Student: How does a small helical binder grip a site where oily side chains on strands lie among polar groups and loops? The target is the capsular polysaccharide assembling protein CapF C-terminal domain-containing protein from Candidatus Magasanikbacteria.

Target: MDQEPIVHIPKEEEPTNAHANHFLQIFLFVDDASKTGRVLSTAKIGEVYMSRLTIEPGIVTGNLYSKETNIMFFVERGSVIAEFEHIETKVRKHIEMKPGKNAVHVFPYVARAIKNVGHNEAVLIFFSNRRLRSGDDFEYLLV

Starting 74-residue minibinder: NEDEDLSEDERERIRHLKNTVNLLVEDAEEVGVPPSEVERVLREVFGASGSATPSTLRAAAFRLAKLIFKKLKQ

Structure prediction before any mutation:
Amino acid sequence: MDQEPIVHIPKEEEPTNAHANHFLQIFLFVDDASKTGRVLSTAKIGEVYMSRLTIEPGIVTGNLYSKETNIMFFVERGSVIAEFEHIETKVRKHIEMKPGKNAVHVFPYVARAIKNVGHNEAVLIFFSNRRLRSGDDFEYLLV
Amino acid sequence: NEDEDLSEDERERIRHLKNTVNLLVEDAEEVGVPPSEVERVLREVFGASGSATPSTLRAAAFRLAKLIFKKLKQ
Repeated sequence: MDQEPIVHIPKEEEPTNAHANHFLQIFLFVDDASKTGRVLSTAKIGEVYMSRLTIEPGIVTGNLYSKETNIMFFVERGSVIAEFEHIETKVRKHIEMKPGKNAVHVFPYVARAIKNVGHNEAVLIFFSNRRLRSGDDFEYLLV
Repeated sequence: NEDEDLSEDERERIRHLKNTVNLLVEDAEEVGVPPSEVERVLREVFGASGSATPSTLRAAAFRLAKLIFKKLKQ
């Protein structure tokens, strides 16, 4: 599919004086390397938390669920196996994730675990509406 | 020319990011984000530049995530 065309840009989106005074905004990624074999780097950008997760070969991470946090993630590089289970209904799903193949929306009360099954470092991108590992992460063993 | 000097790795990365953006569009629709809001966001991200680069595609993914999260709070 081609890129969506630029056909009709609404005029009310034209620059205002407030718009003209903007310059740049710098966001800092904060690393969490407390668990062996993986690094989670997170920045808050407006109301969204963006995280970059690196996982060494053979490493399993996650085994967590949230009560209020929505998470979306996909693989940017490498290959992982992702396991999911709803902690109440026990519905379970196992998927192989690769760049461009899939993306996942993990809802509250769905536990997740991720294993790097490749031979190289895997890189995943996360978006969440709350900072990961900041109080809404509960242990639930899947892998 | 200049726009066509992308490496094989860069072309593959762009293809993967395009697929990811499309999956996020599908998720936005599933959670009830109006199609007009999705279209607006995509126009804002791609409109001025006109090209689908890794940078603009990642920006689109971020903006779509923002729309989805906003919808879920409603």

Tutor: It must cover the oily surface while satisfying the polar groups it buries. All structures and binding effects here are model predictions, not experimental findings. Residues belong to the binder unless I assign them to the target.

Student: With the starting design as incumbent, which way would F69Q move binding?

Tutor: Sharply downward, in the prediction. Phe69, on helix 3, rests against target Val48, Asn70, Met72, Phe127, Ser128 and Asn129. With glutamine, no reliable pose emerges, probably because a polar amide cannot replace that broad, oily ring.

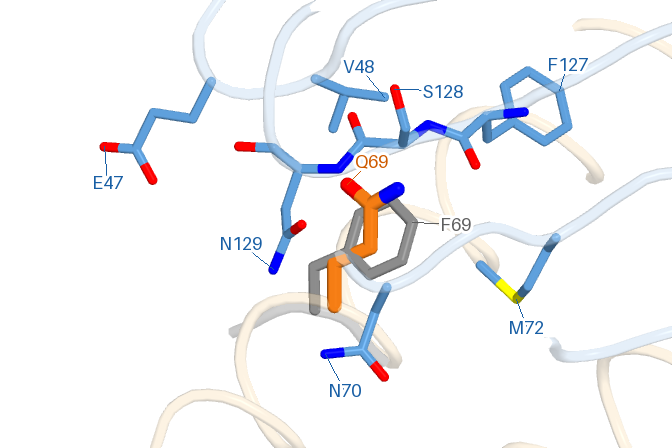
F69Q overlaid on the earlier pose near target Val48, Met72 and Phe127, with the old side chain gray, the new orange and target residues blue. Only one of the repeated predictions is pictured each time, with dashes for its possible hydrogen bonds; some don't hold up in repeat predictions, and the text doesn't count them.

Student: Would a variant with L24R, E44R and I68V beat the incumbent?

Tutor: It is predicted to fall far short. Leu24 and Ile68 both touch target Met72, while Glu44 has no lasting contact. The variant finds no dependable placement. Burying a charge at 24 could be costly, but the swaps aren't separated.

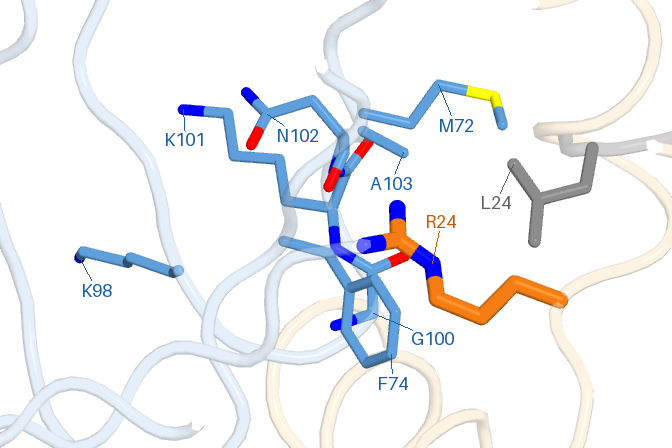
L24R overlaid on the earlier pose near target Met72, Phe74 and Ala103.

Student: Could H16W, D27T and R43N weaken the interaction?

Tutor: Yes, the expected loss is large. His16 lies against target Pro99 and Gly100, Asp27 hydrogen-bonds to target His105, and Arg43 has no regular partner. The docking becomes uncertain, perhaps because tryptophan crowds the loop or threonine cannot reach the histidine.

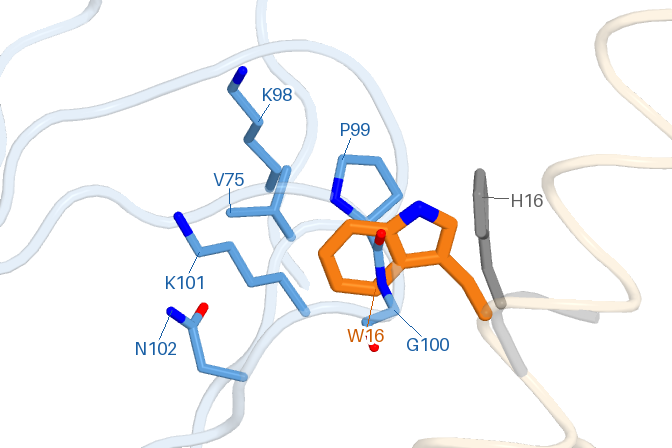
H16W overlaid on the earlier pose near target Pro99 and Gly100.

Student: I wonder whether T20Y makes this a weaker binder.

Tutor: Yes, much weaker by prediction. Thr20, on helix 1, sits against target Phe74. Tyrosine leaves no convincing pose, which suggests too little room for its ring.

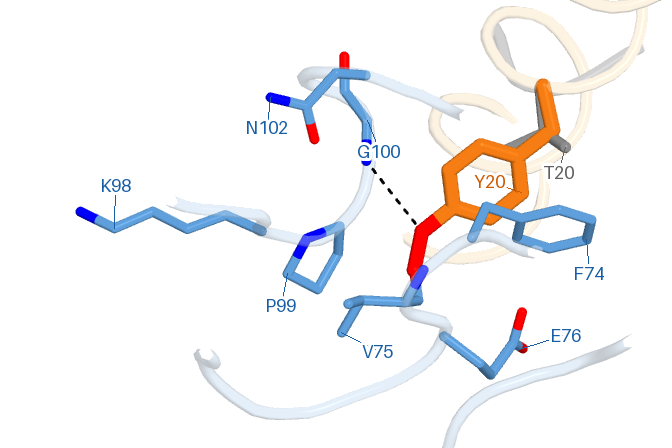
T20Y near target Phe74, Pro99 and Gly100.

Student: Are S51V, A52L and R58K neutral together?

Tutor: Yes, the computed binding is about the same, and the incumbent stays. Loop positions 51 and 52 make no steady contact before or after. Lys58 keeps the positive charge of Arg58 and its salt bridge to target Glu76.

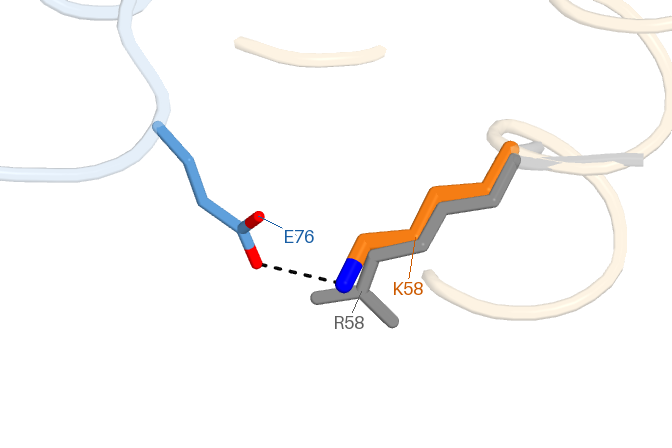
R58K beside target Glu76.

Student: In what direction would H16Y, N19S and A65M move binding?

Tutor: Far downward, as modelled, with no trustworthy pose. His16 and Asn19 meet the target's Gly100 loop, Asn19 hydrogen-bonding to its backbone, and Ala65 touches target Phe127. Crowding at 16 or 65, or a lost bond at 19, could be responsible.

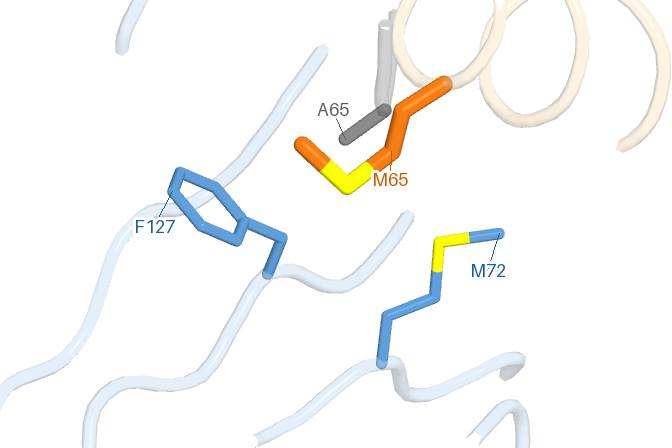
A65M near target Met72 and Phe127.

Student: Would N19K alone outdo the incumbent?

Tutor: No, it is predicted to fall short. Lysine still touches target Gly100 but loses the backbone hydrogen bond. Asparagine's short amide seems better placed to make it than a long, flexible amine.

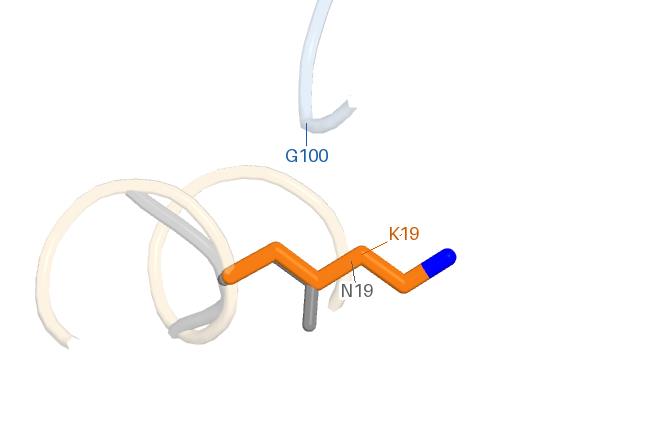
N19K beside target Gly100.

Student: Could L24F weaken the interaction?

Tutor: Unlikely; predicted binding is far stronger, making this the new incumbent. Leucine reached only target Met72, whereas phenylalanine also reaches target Phe74, Ala103 and Phe127, apparently filling spare hydrophobic space. Elsewhere, Leu17 gains contact with target Phe74 and Asp27 with target Met72, while Leu72 loosens from target Asn70.

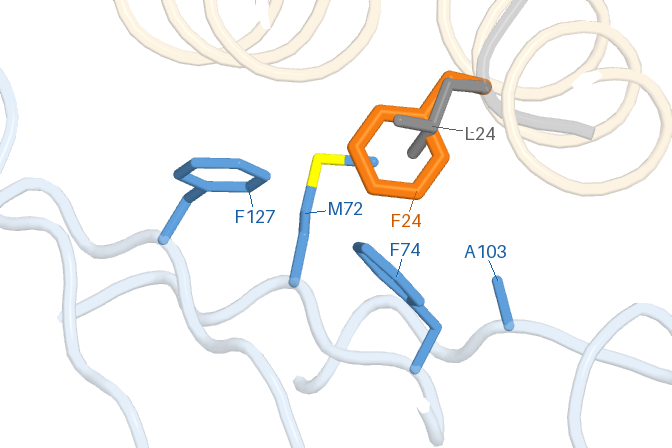
L24F among target Met72, Phe74, Ala103 and Phe127.

Student: Do L23Q, D27Q and F69L make it a weaker binder?

Tutor: Yes, far weaker in the model. Leu23 lay against target Asn102 and Ala103, Asp27 bonded to target His105, and Phe69 covered the patch around target Phe127. No pose is now credible. Losing oily surface at 23 and 69 may matter, though I can't apportion blame.

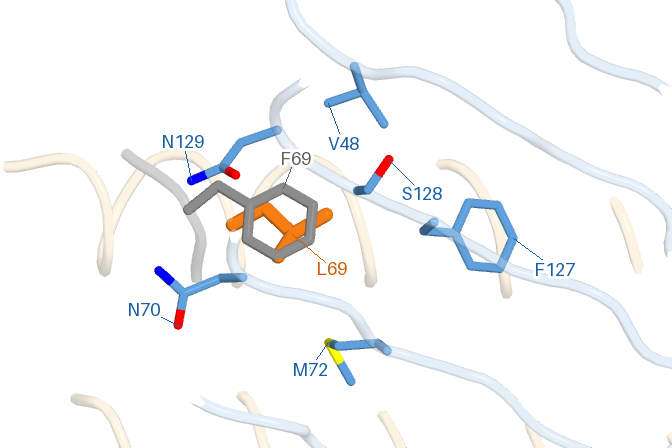
F69L near target Val48, Asn70, Met72 and Phe127.

Student: Is F62L a neutral change?

Tutor: Yes, essentially neutral by prediction, so the incumbent keeps Phe62. Leucine gives up target Val48 but retains target Ile45 and Phe127. A smaller hydrophobic side chain seems sufficient at this spot on helix 3.

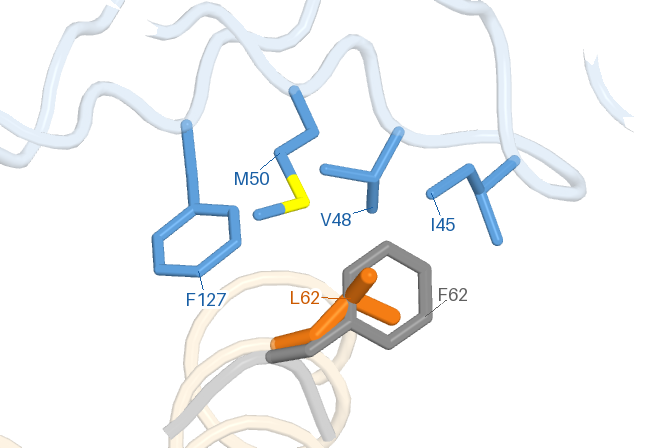
F62L near target Ile45, Val48 and Phe127.

Student: Where would H16N, P35R and R58Y take binding?

Tutor: Upward, the prediction says, and all three join the incumbent. Asn16 keeps histidine's loop contacts, and position 35 still has no steady partner. Tyr58 trades the salt bridge for a hydrogen bond to target Glu76 and adds packing against target Met50, Phe74 and Ile125. A ring tipped with a hydroxyl suits that mixed surface, plausibly explaining the gain, though no variant isolates it.

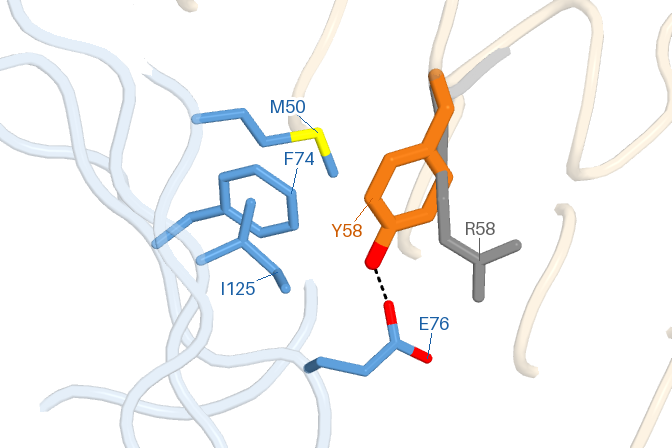
R58Y among target Met50, Phe74, Glu76 and Ile125.

Student: If built, would a variant with N16G, F69H and L72W beat that?

Tutor: Probably not; it is expected to bind far worse. Asn16 met the target loop, Phe69 was broadly packed, and Leu72 only grazed target Asn70, His105 and Phe107. The variant has no well-defined pose. Histidine's polarity may suit 69 poorly, but helix-loosening glycine or bulky tryptophan could contribute.

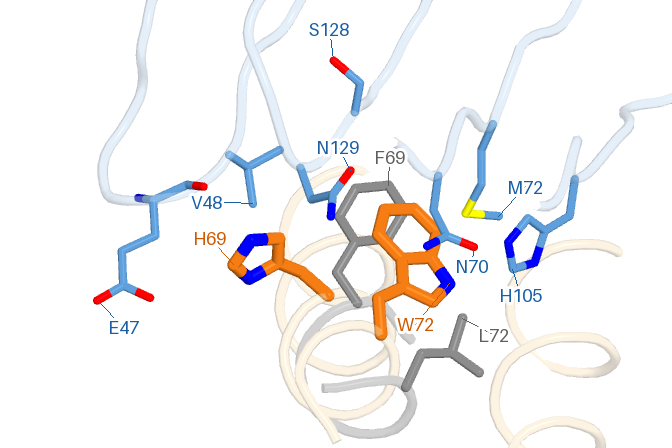
F69H and L72W near target Val48, Asn70, Met72 and His105.

Student: Could T20I, D27E and A65P weaken binding?

Tutor: Unlikely; predicted binding stays similar, and the incumbent remains. The pose shifts, with Ile20 keeping target Phe74 and adding target Gly100, and Glu27 preserving the hydrogen bond to target His105. Pro65 adds target Met72 to its contact with target Phe127. Proline usually strains a helix, so gains and costs may cancel.

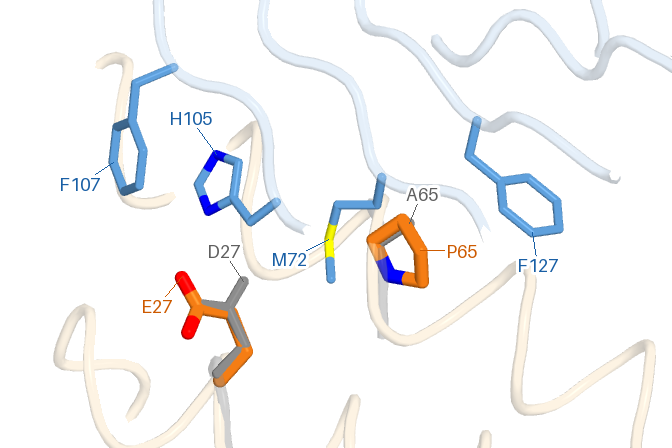
D27E and A65P near target Met72, His105 and Phe127.

Student: Might L17Y, T20I and A65G give a weaker binder?

Tutor: Yes, weaker as computed. Tyr17 keeps target Phe74 and gains a hydrogen bond to target Glu76, while Tyr58 loses its own bond there and its contact with target Phe74. Ile20 again adds target Gly100. Gly65 and Ala61 both lose target Phe127. The tyrosines may compete, and glycine may leave a gap.

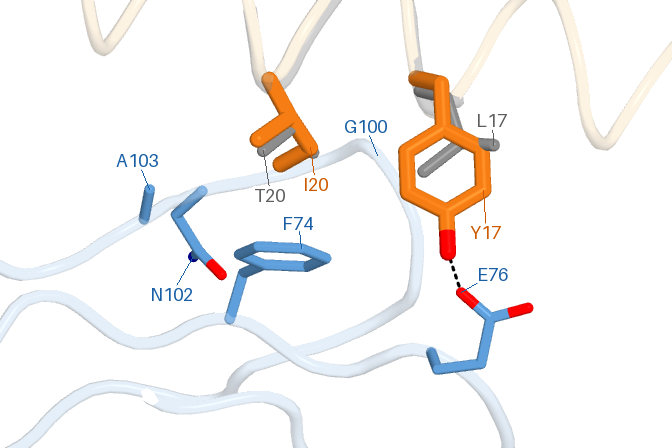
T20I and L17Y near target Phe74, Glu76 and Gly100.

Student: Is the combination of R13Y, F69Y and L72S neutral?

Tutor: No, it is predicted to be severely detrimental. The pose shifts, and Tyr13 replaces arginine's salt bridge to target Glu76 with a hydrogen bond and packing. Tyr69 keeps phenylalanine's contacts and adds backbone hydrogen bonds to target Met72 and Phe127, while Ser72 remains marginal. These contacts don't readily explain so large a loss, though the missing charge or a buried hydroxyl might contribute.

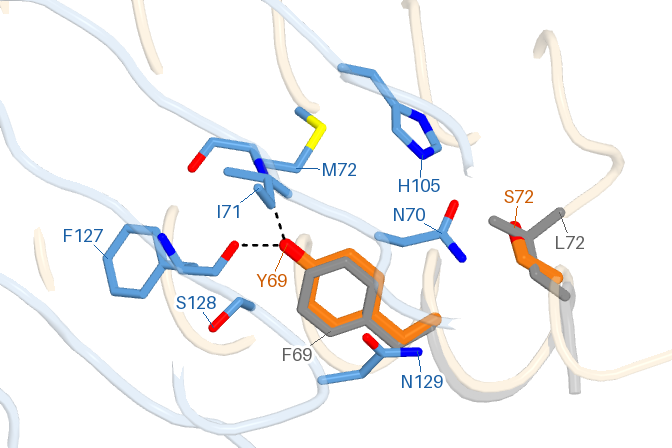
F69Y and L72S near target Asn70, Met72, His105 and Phe127.

Student: Which way would N19L, T20M and Y58V move binding?

Tutor: Steeply downward, by prediction. Leu19 touches target Gly100 but cannot hydrogen-bond through its side chain, and Met20 keeps threonine's contact with target Phe74. Val58 merely brushes target Met50 and Phe127, giving up tyrosine's packing and its bond to target Glu76. The losses at 19 and 58 probably add together.

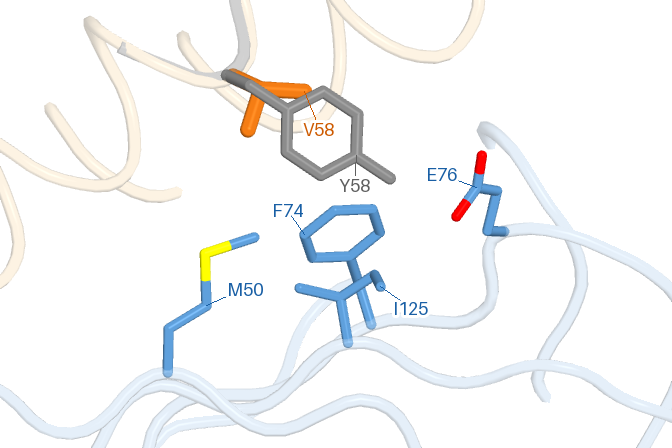
Y58V near target Met50, Phe74, Glu76 and Ile125.

Student: Which design comes out best overall?

Tutor: The one carrying H16N, L24F, P35R and R58Y. It has a confidently modelled interface and is predicted to bind far better than the start.

Final design: NEDEDLSEDERERIRNLKNTVNLFVEDAEEVGVPRSEVERVLREVFGASGSATPSTLYAAAFRLAKLIFKKLKQ

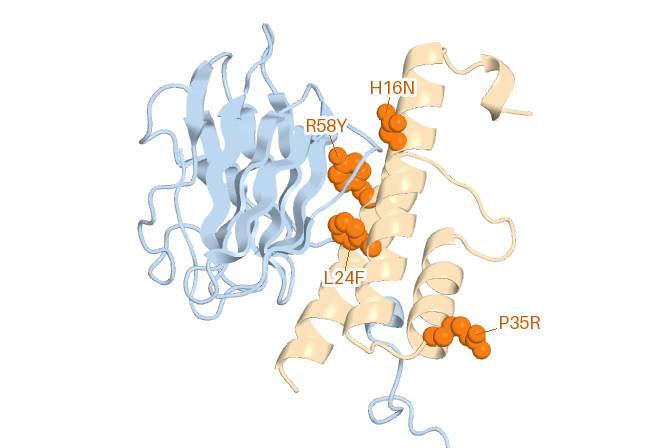
The final complex, with the target pale blue, the binder pale orange and side chains that differ from the start as orange spheres.

Student: So what does this target want from a binder?

Tutor: The predictions favor aromatic rings from helices 1 and 3 over its hydrophobic strands: Phe24 and Phe69 against target Met72 and Phe127, and probably Tyr58 where that surface meets target Glu76. At 62, leucine serves about as well as phenylalanine.

Around that core, they favor Asn19 for the target's Gly100 backbone and, less certainly, an acidic residue at 27 for target His105 and Arg13 for target Glu76. Compact side chains look safest at 16, 20 and 65, although glycine appears there only in variants that fare worse.

Avoid tyrosine at 20, losing the hydrogen bond at 19, and replacing Phe69, especially with glutamine. Be wary of charge at 24, and of new hydrogen bonds that come at the expense of existing contacts.